Student: What surface does this binder cover? The target is a Toprim domain-containing protein from Methanomicrobia, possibly just one domain of it, and the binder is a 65-residue minibinder.

Target: MNKSNRGTRGDDCETYLELANVVQEMCDLVDAVVVEGIHDKEALKGMGIKKEIVMYSSGSSFVGFVDYLRRRHKRVVILTDYDRAGKRINKKLSAGLERAGIKVEWRYRKEIGRILGTRGLKCIESINSFRNKVFVLQEINRRI

Starting binder: MEGLSPEEREELREFIEEQIEMLEYAIEQYRKKLASGKTSENWREFALDMIREATEQIRQFREML

In silico complex, binder last:
Amino acid sequence: MNKSNRGTRGDDCETYLELANVVQEMCDLVDAVVVEGIHDKEALKGMGIKKEIVMYSSGSSFVGFVDYLRRRHKRVVILTDYDRAGKRINKKLSAGLERAGIKVEWRYRKEIGRILGTRGLKCIESINSFRNKVFVLQEINRRI
Amino acid sequence: MEGLSPEEREELREFIEEQIEMLEYAIEQYRKKLASGKTSENWREFALDMIREATEQIRQFREML
């Protein structure tokens, strides 16, 4: 009897559903989502986001990035990781975007961080792990 | 399931059954929220896609049993 395994997978499914709900509500409000890298972008695409997902990379001009968003979007959410570096990037981007007249919706970032934090996770790409635990058929096919 | 011991085959069956139960639970939760009438167009589209994919995976899992 593996009741602990069923409970663990039930918790992962609940986490996935909770994240998906927040992400879809977020996309009703914002024009674009800002992430750090390609793995974060792919994780959010897996949640069905239809709004633009824009990557802020360390190789990009900060001024150019802010100008790109200003010309296209009025309301964004910043989903950088919740570690020290990701929080620093969020603070920098929030200040620059607000100065440029772009509204930064911080509450969705906060809620996603809370959900991930209840599982001890700080990375946006970690959302993939919950989706993969719900939709595992490809993994089984490789083992057969 | 060829090449598996009886014990390995039973473990795979239990895993598959657990996946089906989890997928059925997810479908139920999304259907309940859809029925509430408190969802956006984007949320409804996502939920229906998730239900469709989960339903197909359940079908494929059942064929493995």
């Amino acid at each position: 009897m593996n009741k602990s395994n069923r409970g663990t997978r039930g918790d992962d499914c609940e986490t996935y559903l909770e994240l998906a709900n927040v992400v879809q509500e977020m996309c009703d409000l914002v024009d674009a989502v800002v992430v750090e890298g390609i793995h974060d972008k792919e994780a959010l695409k897996g949640m069905g986001i239809k709004k633009e997902i824009v990557m802020y990379s360390s190789g990009s001009s900060f001024v150019g990035f802010v100008d790109y968003l200003r010309r296209r979007h009025k309301r964004v959410v910043i989903l950088t990781d919740y570690d020290r570096a990701g929080k620093r990037i969020n603070k920098k981007l929030s200040a620059g975007l607000e100065r440029a007249g772009i509204k930064v919706e911080w509450r969705y970032r906060k809620e996603i961080g809370r959900i991930l934090g209840t599982r001890g996770l700080k990375c946006i790409e970690s959302i993939n792990s919950f989706r993969n635990k719900v939709f595992v058929l490809q993994e089984i096919n490789r083992r057969i | 399931m060829e090449g598996l011991s009886p014990e390995e085959r039973e473990e795979l069956r239990e895993f598959i059954e657990e996946q089906i139960e989890m997928l059925e639970y997810a479908i139920e939760q999304y259907r309940k929220k859809l029925a509430s009438g408190k969802t956006s167009e984007n949320w409804r589209e996502f939920a229906l896609d998730m239900i469709r994919e989960a339903t197909e995976q359940i079908r494929q899992f059942r064929e493995m049993l």

Tutor: Its two helices cover a mostly helical surface, running from the target's R9 through L17 to D28 and taking in a hydrophobic stretch from V134 to L137. Nothing here has been made or tested, so structures and binding outcomes alike are computed. Each round is compared with the parent, the best design so far.

Student: Tell me whether Y to R at position 25 affects binding.

Tutor: It seems to: predicted binding weakens. The binder's Y25, on the first helix, rests against the target's E14 and hydrogen-bonds to it. Arginine could in principle pair with that acid, but the variant has no reliable placement.

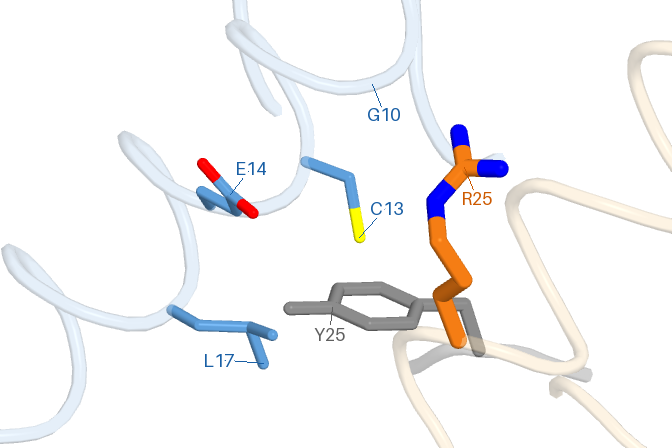
Y to R at position 25 near the target's C13, E14 and L17, with the old side chain gray, the new one orange and target residues blue. The close-ups each come from a single predicted structure, whose polar contacts are dashed; some don't hold up in repeat predictions, and the text doesn't count them.

Student: Judge F to T at position 46: does binding drop?

Tutor: Yes, it is predicted to drop, and the pose becomes uncertain. On the binder's second helix, F46 covers the target's A20, Q24, M47 and G48. Small, polar threonine probably cannot fill that space.

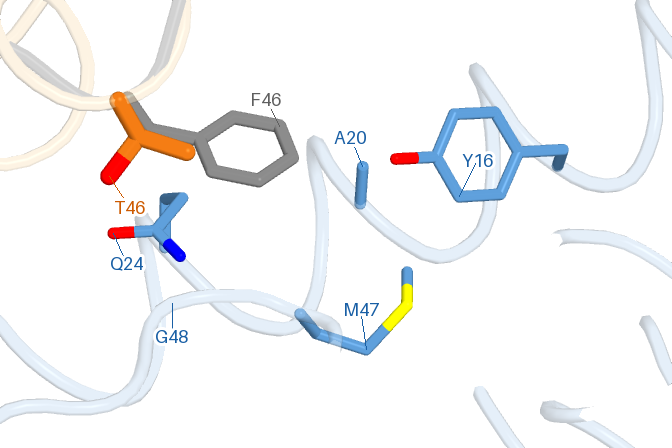
F to T at position 46, laid onto the parent's pose, near the target's A20, Q24 and M47.

Student: Would it bind better or worse after E to N at position 45?

Tutor: Better, by prediction, so this becomes the parent. The second helix gives up a salt bridge to the target's K50, and asparagine makes no lasting contact. That leaves the gain unexplained, though exposed salt bridges often contribute little.

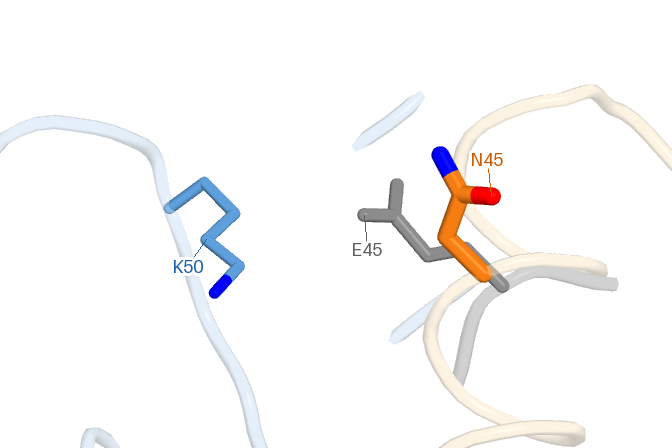
E to N at position 45, beside the target's K50.

Student: Is the version with Y to W at position 25 a better binder?

Tutor: No, it is modelled as far poorer, with no dependable pose. This parent's tyrosine touches the target's M1, E14 and L17 and hydrogen-bonds to E14. Perhaps the larger ring, lacking that hydroxyl, cannot fit these surroundings.

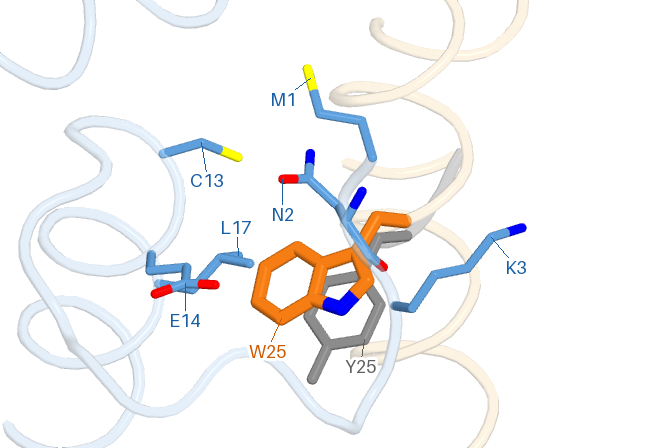
Y to W at position 25, near the target's M1, E14 and L17.

Student: Were it to carry Q to N at position 57, how would it fare?

Tutor: Likely worse than the parent. From the second helix, Q57 lies against the target's F135 and L137 and hydrogen-bonds to the backbone of V136 and L137. Asparagine, one carbon shorter, keeps only the L137 packing, although the binder's E53 gains a salt bridge to the target's R131.

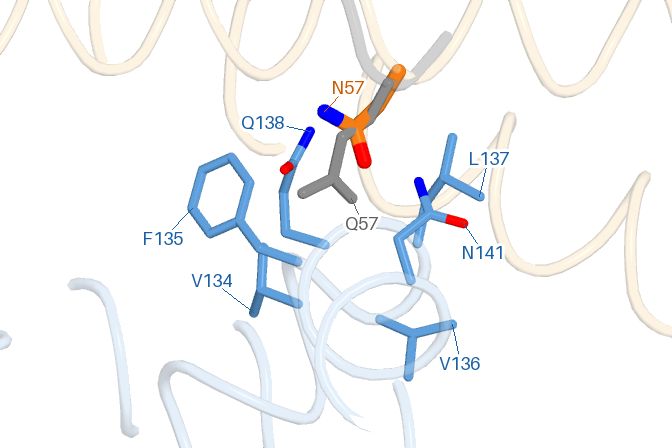
Q to N at position 57, near the target's F135, V136 and L137.

Student: Would combining Q to H at position 19, L to K at position 23 and Y to W at position 25 give me a better binder?

Tutor: No, a far worse one is predicted, without a trustworthy pose. In the parent's first helix, Q19 touches the target's V136 and L23 meets V134 and F135. Lysine would bring charge to that greasy patch, but the tryptophan alone is already very costly here, so the other substitutions cannot be judged.

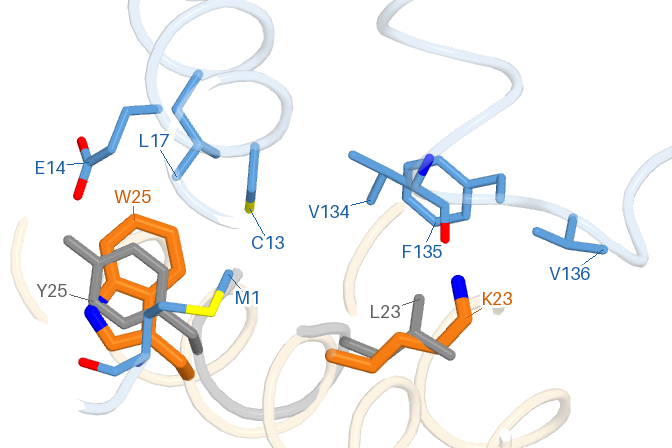
Y to W at position 25 and L to K at position 23, laid onto the parent's pose, near the target's E14, V134 and F135.

Student: Does Q to E at position 19 affect binding?

Tutor: It seems to: computed binding weakens greatly, and no clear pose emerges. Glutamate has nearly glutamine's shape, so I suspect its charge, which would be costly to shield from water against the target's V136.

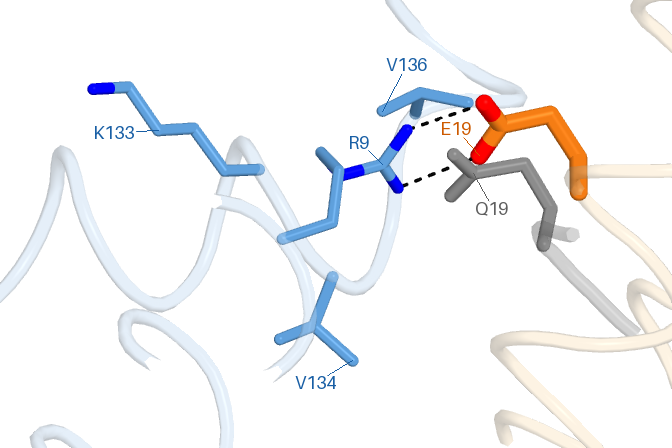
Q to E at position 19, near the target's R9, V134 and V136.

Student: Judge Y to L at position 30: does binding drop?

Tutor: No, it is predicted to climb, and the leucine is kept. This first-helix position loses a hydrogen bond to the target's Y16 but still touches L17. The binder's F46 and M50 now reach Y16, and M50 also reaches L17. The smaller side chain may let them settle closer, outweighing contacts lost from the binder's L23, K33 and N42.

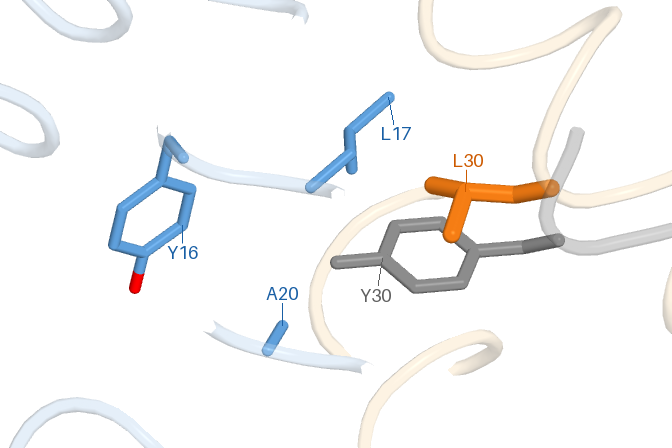
Y to L at position 30, near the target's Y16, L17 and A20.

Student: Better or worse after M to F at position 50?

Tutor: Better, in the model, giving a new parent. On the second helix, phenylalanine keeps methionine's contacts with the target's Y16, L17 and F135 and adds V134. A broad, rigid ring plausibly fills this hydrophobic junction more fully. The binder's F46 also gains the target's L17, while its K33 loses a hydrogen bond to N21.

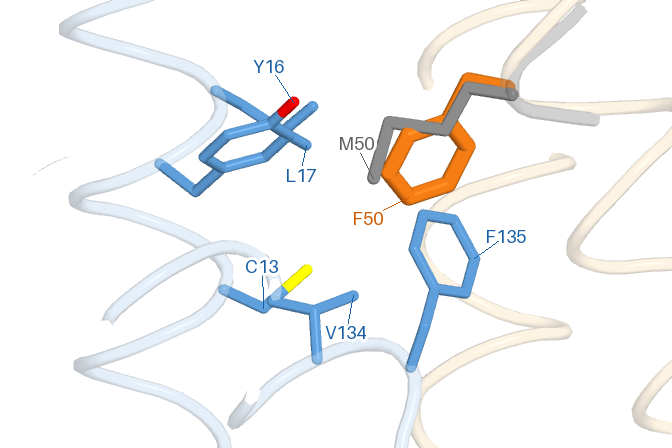
M to F at position 50, among the target's Y16, L17, V134 and F135.

Student: Is the version with M to K at position 22 a better binder?

Tutor: No, it is expected to be poorer. The first helix's M22 nestles against the target's R9, C13 and V134, whereas lysine holds no stable contact, and the binder's F15, Q19 and L23 each lose one. A positive charge probably suits neither the hydrophobic surface nor the neighboring arginine.

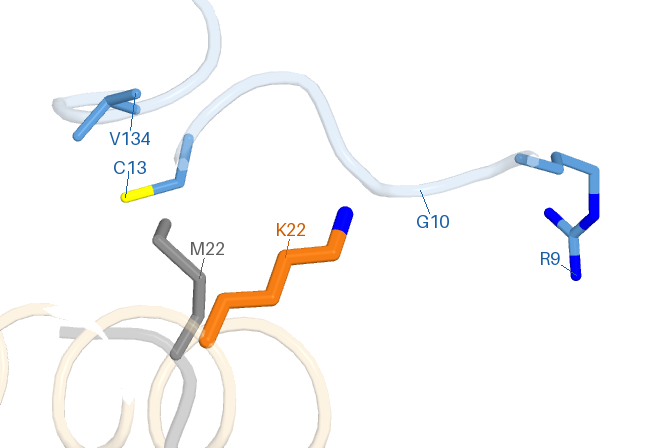
M to K at position 22, near the target's R9, C13 and V134.

Student: How would this parent fare with Q to N at position 57?

Tutor: Likely on par, so it is not adopted. Asparagine again loses the target's F135 and backbone hydrogen bonding. The binder's E53 pairs with the target's R131, and this time its M64 reaches I140, which may help compensate.

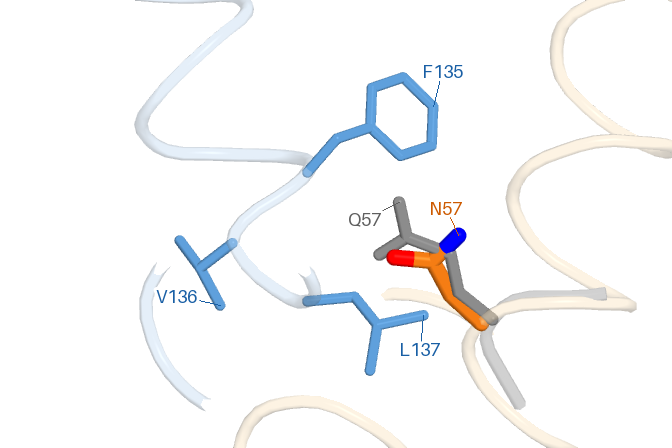
Q to N at position 57, beside the target's F135, V136 and L137.

Student: Would ordering E to R at position 53 give me a better binder?

Tutor: No, an equivalent one, by prediction. Both side chains lean from the second helix onto the target's F135. Arginine brings like charge near the target's R131, and some first-helix packing goes, but the binder's Q57 gains a hydrogen bond to the target's V134 backbone.

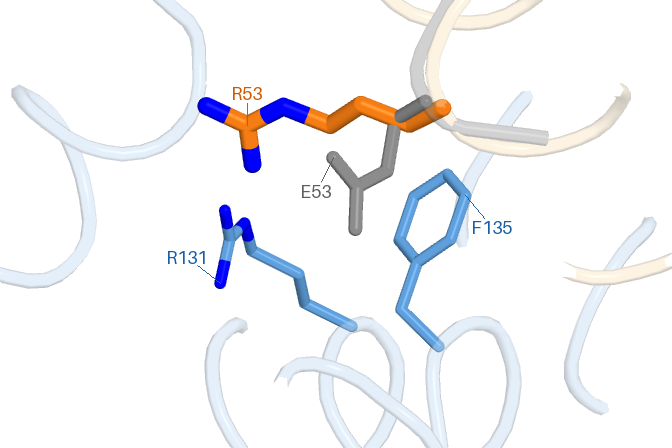
E to R at position 53, near the target's R131 and F135.

Student: Tell me whether E to R at position 11 affects binding.

Tutor: It doesn't appear to in the model. Neither side chain at this first-helix position keeps hold of the target, which may be why reversing the charge goes unnoticed.

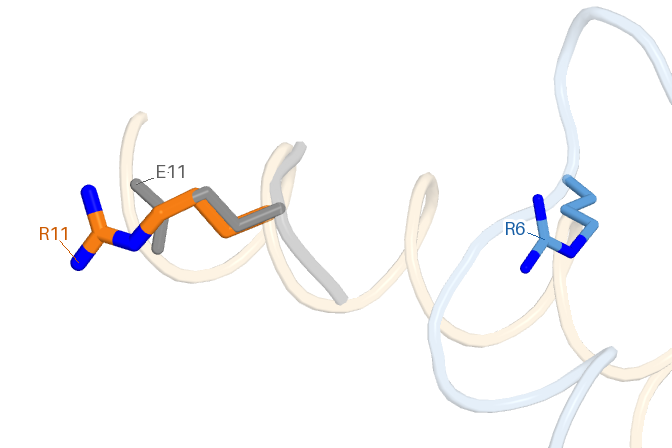
E to R at position 11, with the target's R6.

Student: Judge F to V at position 15: does binding drop?

Tutor: No, predicted binding holds steady. The first helix's F15 rests on the target's R9, V136 and I140, while valine only grazes that area. New contacts may make up the difference: the binder's L12 reaches the target's I144, and its I16 reaches I140.

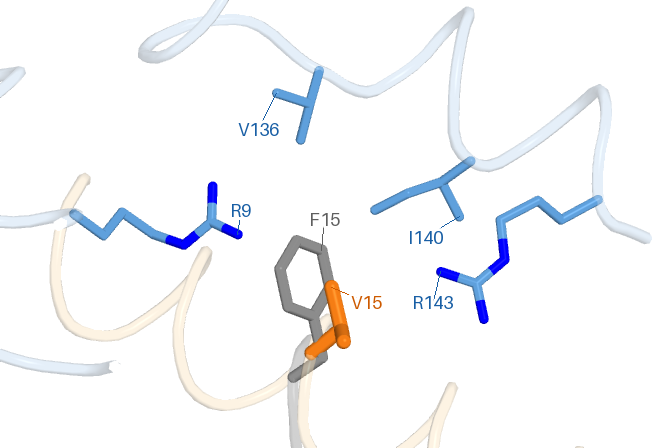
F to V at position 15, near the target's R9, V136 and I140.

Student: Better or worse after E to D at position 53?

Tutor: Neither, it should be similar in the model. Aspartate keeps the target's F135 and forms a salt bridge with R131, while the binder's F15 and Q19 lose packing. With either charge tolerated, that bridge looks optional.

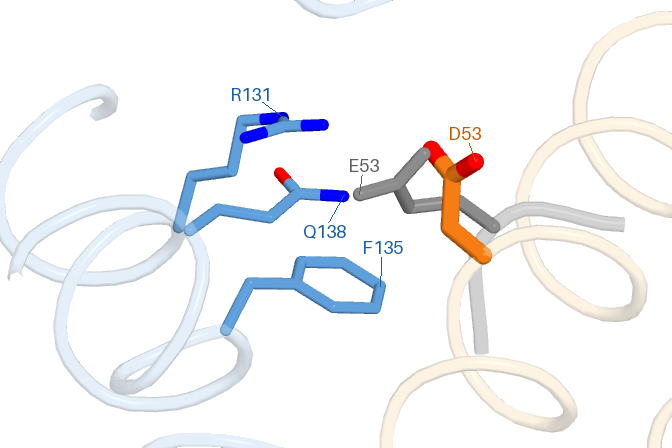
E to D at position 53, near the target's R131 and F135.

Student: Is the version with M to Y at position 64 a better binder?

Tutor: No, they are predicted to be on par. At the end of the second helix, methionine just brushes the target. Tyrosine lies against the target's I140 and I144 and hydrogen-bonds to N141, but such contacts at the rim apparently add little.

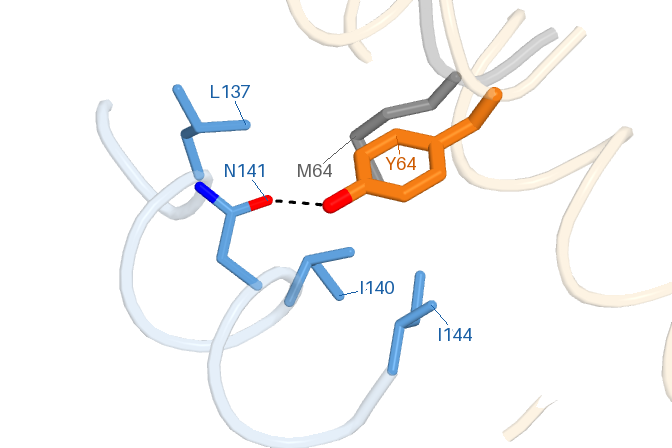
M to Y at position 64, near the target's I140, N141 and I144.

Student: Were it to carry E to Q at position 11, how would it fare?

Tutor: Likely on par with the parent. Neutral glutamine finds no regular partner on the target either, again suggesting that charge matters little here.

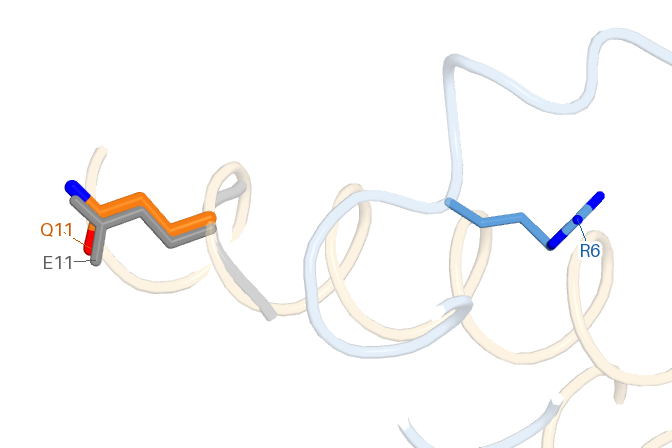
E to Q at position 11, with the target's R6.

Student: Would combining L to E at position 23, K to E at position 33 and F to Y at position 46 give me a better binder?

Tutor: No, a far worse one is predicted, with no credible placement. The parent's L23 touches the target's F135, its K33 skims N21, and its F46 covers Y16, L17, A20 and Q24. An acid or a hydroxyl against hydrophobic surface could be costly, but no single substitution can be blamed.

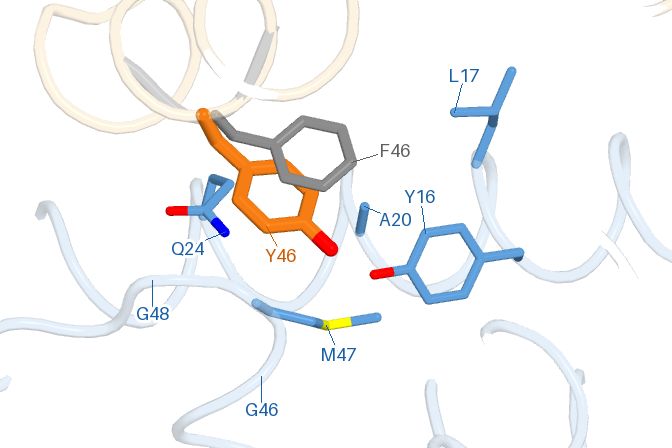
F to Y at position 46, laid onto the parent's pose, near the target's Y16, L17, A20 and Q24.

Student: Is binding affected by combining Q to N at position 19, Y to W at position 25 and Q to N at position 57?

Tutor: It seems so: predicted binding improves, and all three are kept. The binder's N19 only skims the target's R9 and V136, where glutamine packs, and N57 retains just L137. This parent's Y25 has no lasting contact, whereas W25 lies against the target's R6 and E14. The binder's I16 and M64 gain the target's I140, its E53 pairs with R131, and its L23 loses F135. The changed surroundings may explain why tryptophan is now acceptable, but the credit belongs to the combination.

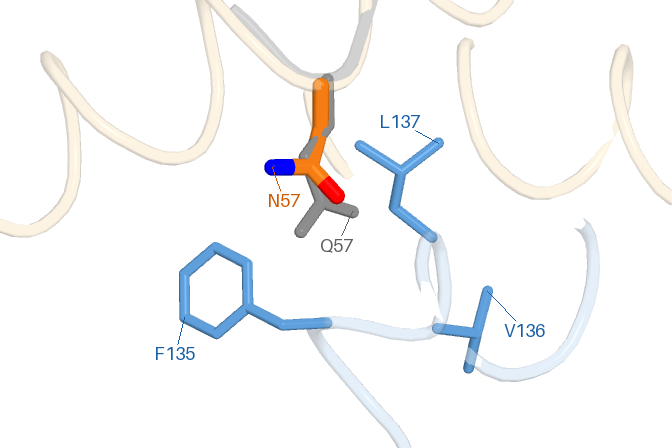
Q to N at position 57, near the target's F135, V136 and L137.

Student: Which design is best overall?

Tutor: That one. It carries N19, W25, L30, N45, F50 and N57, and is predicted to bind far better than the start, with a confidently modelled interface.

Final binder: MEGLSPEEREELREFIEENIEMLEWAIEQLRKKLASGKTSENWRNFALDFIREATENIRQFREML

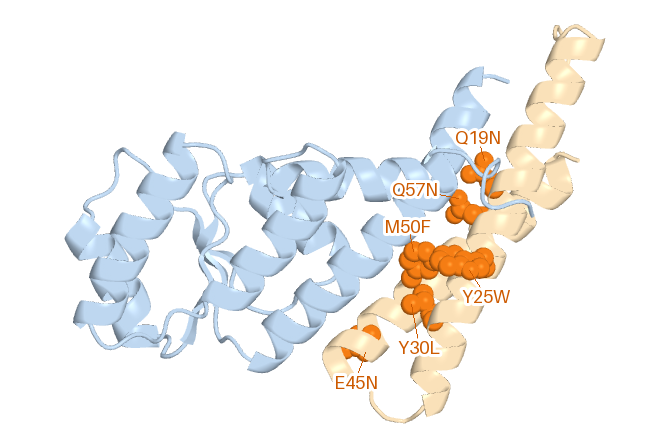
The whole final complex, with the target pale blue, the binder pale orange and side chains that differ from the start as orange spheres.

Student: What does this target want from a binder?

Tutor: The predictions favor a hydrophobic center: phenylalanine at binder position 46 over the target's Y16, L17 and A20, another at 50 reaching V134 and F135, methionine at 22 against C13 and V134, and a compact leucine at 30. Around it, the binder's K33, S40, N42 and W43 hydrogen-bond to the target's N21 or D28, though none is varied alone.

They also favor neutral amides at binder positions 19 and 45 and an aromatic ring at 25, with the best choices at 25 and 57 depending on the rest of the design. Positions 11, 15, 53 and 64 tolerate the changes tried. They point away from glutamate at 19, lysine at 22, arginine at 25 and a small polar side chain at 46.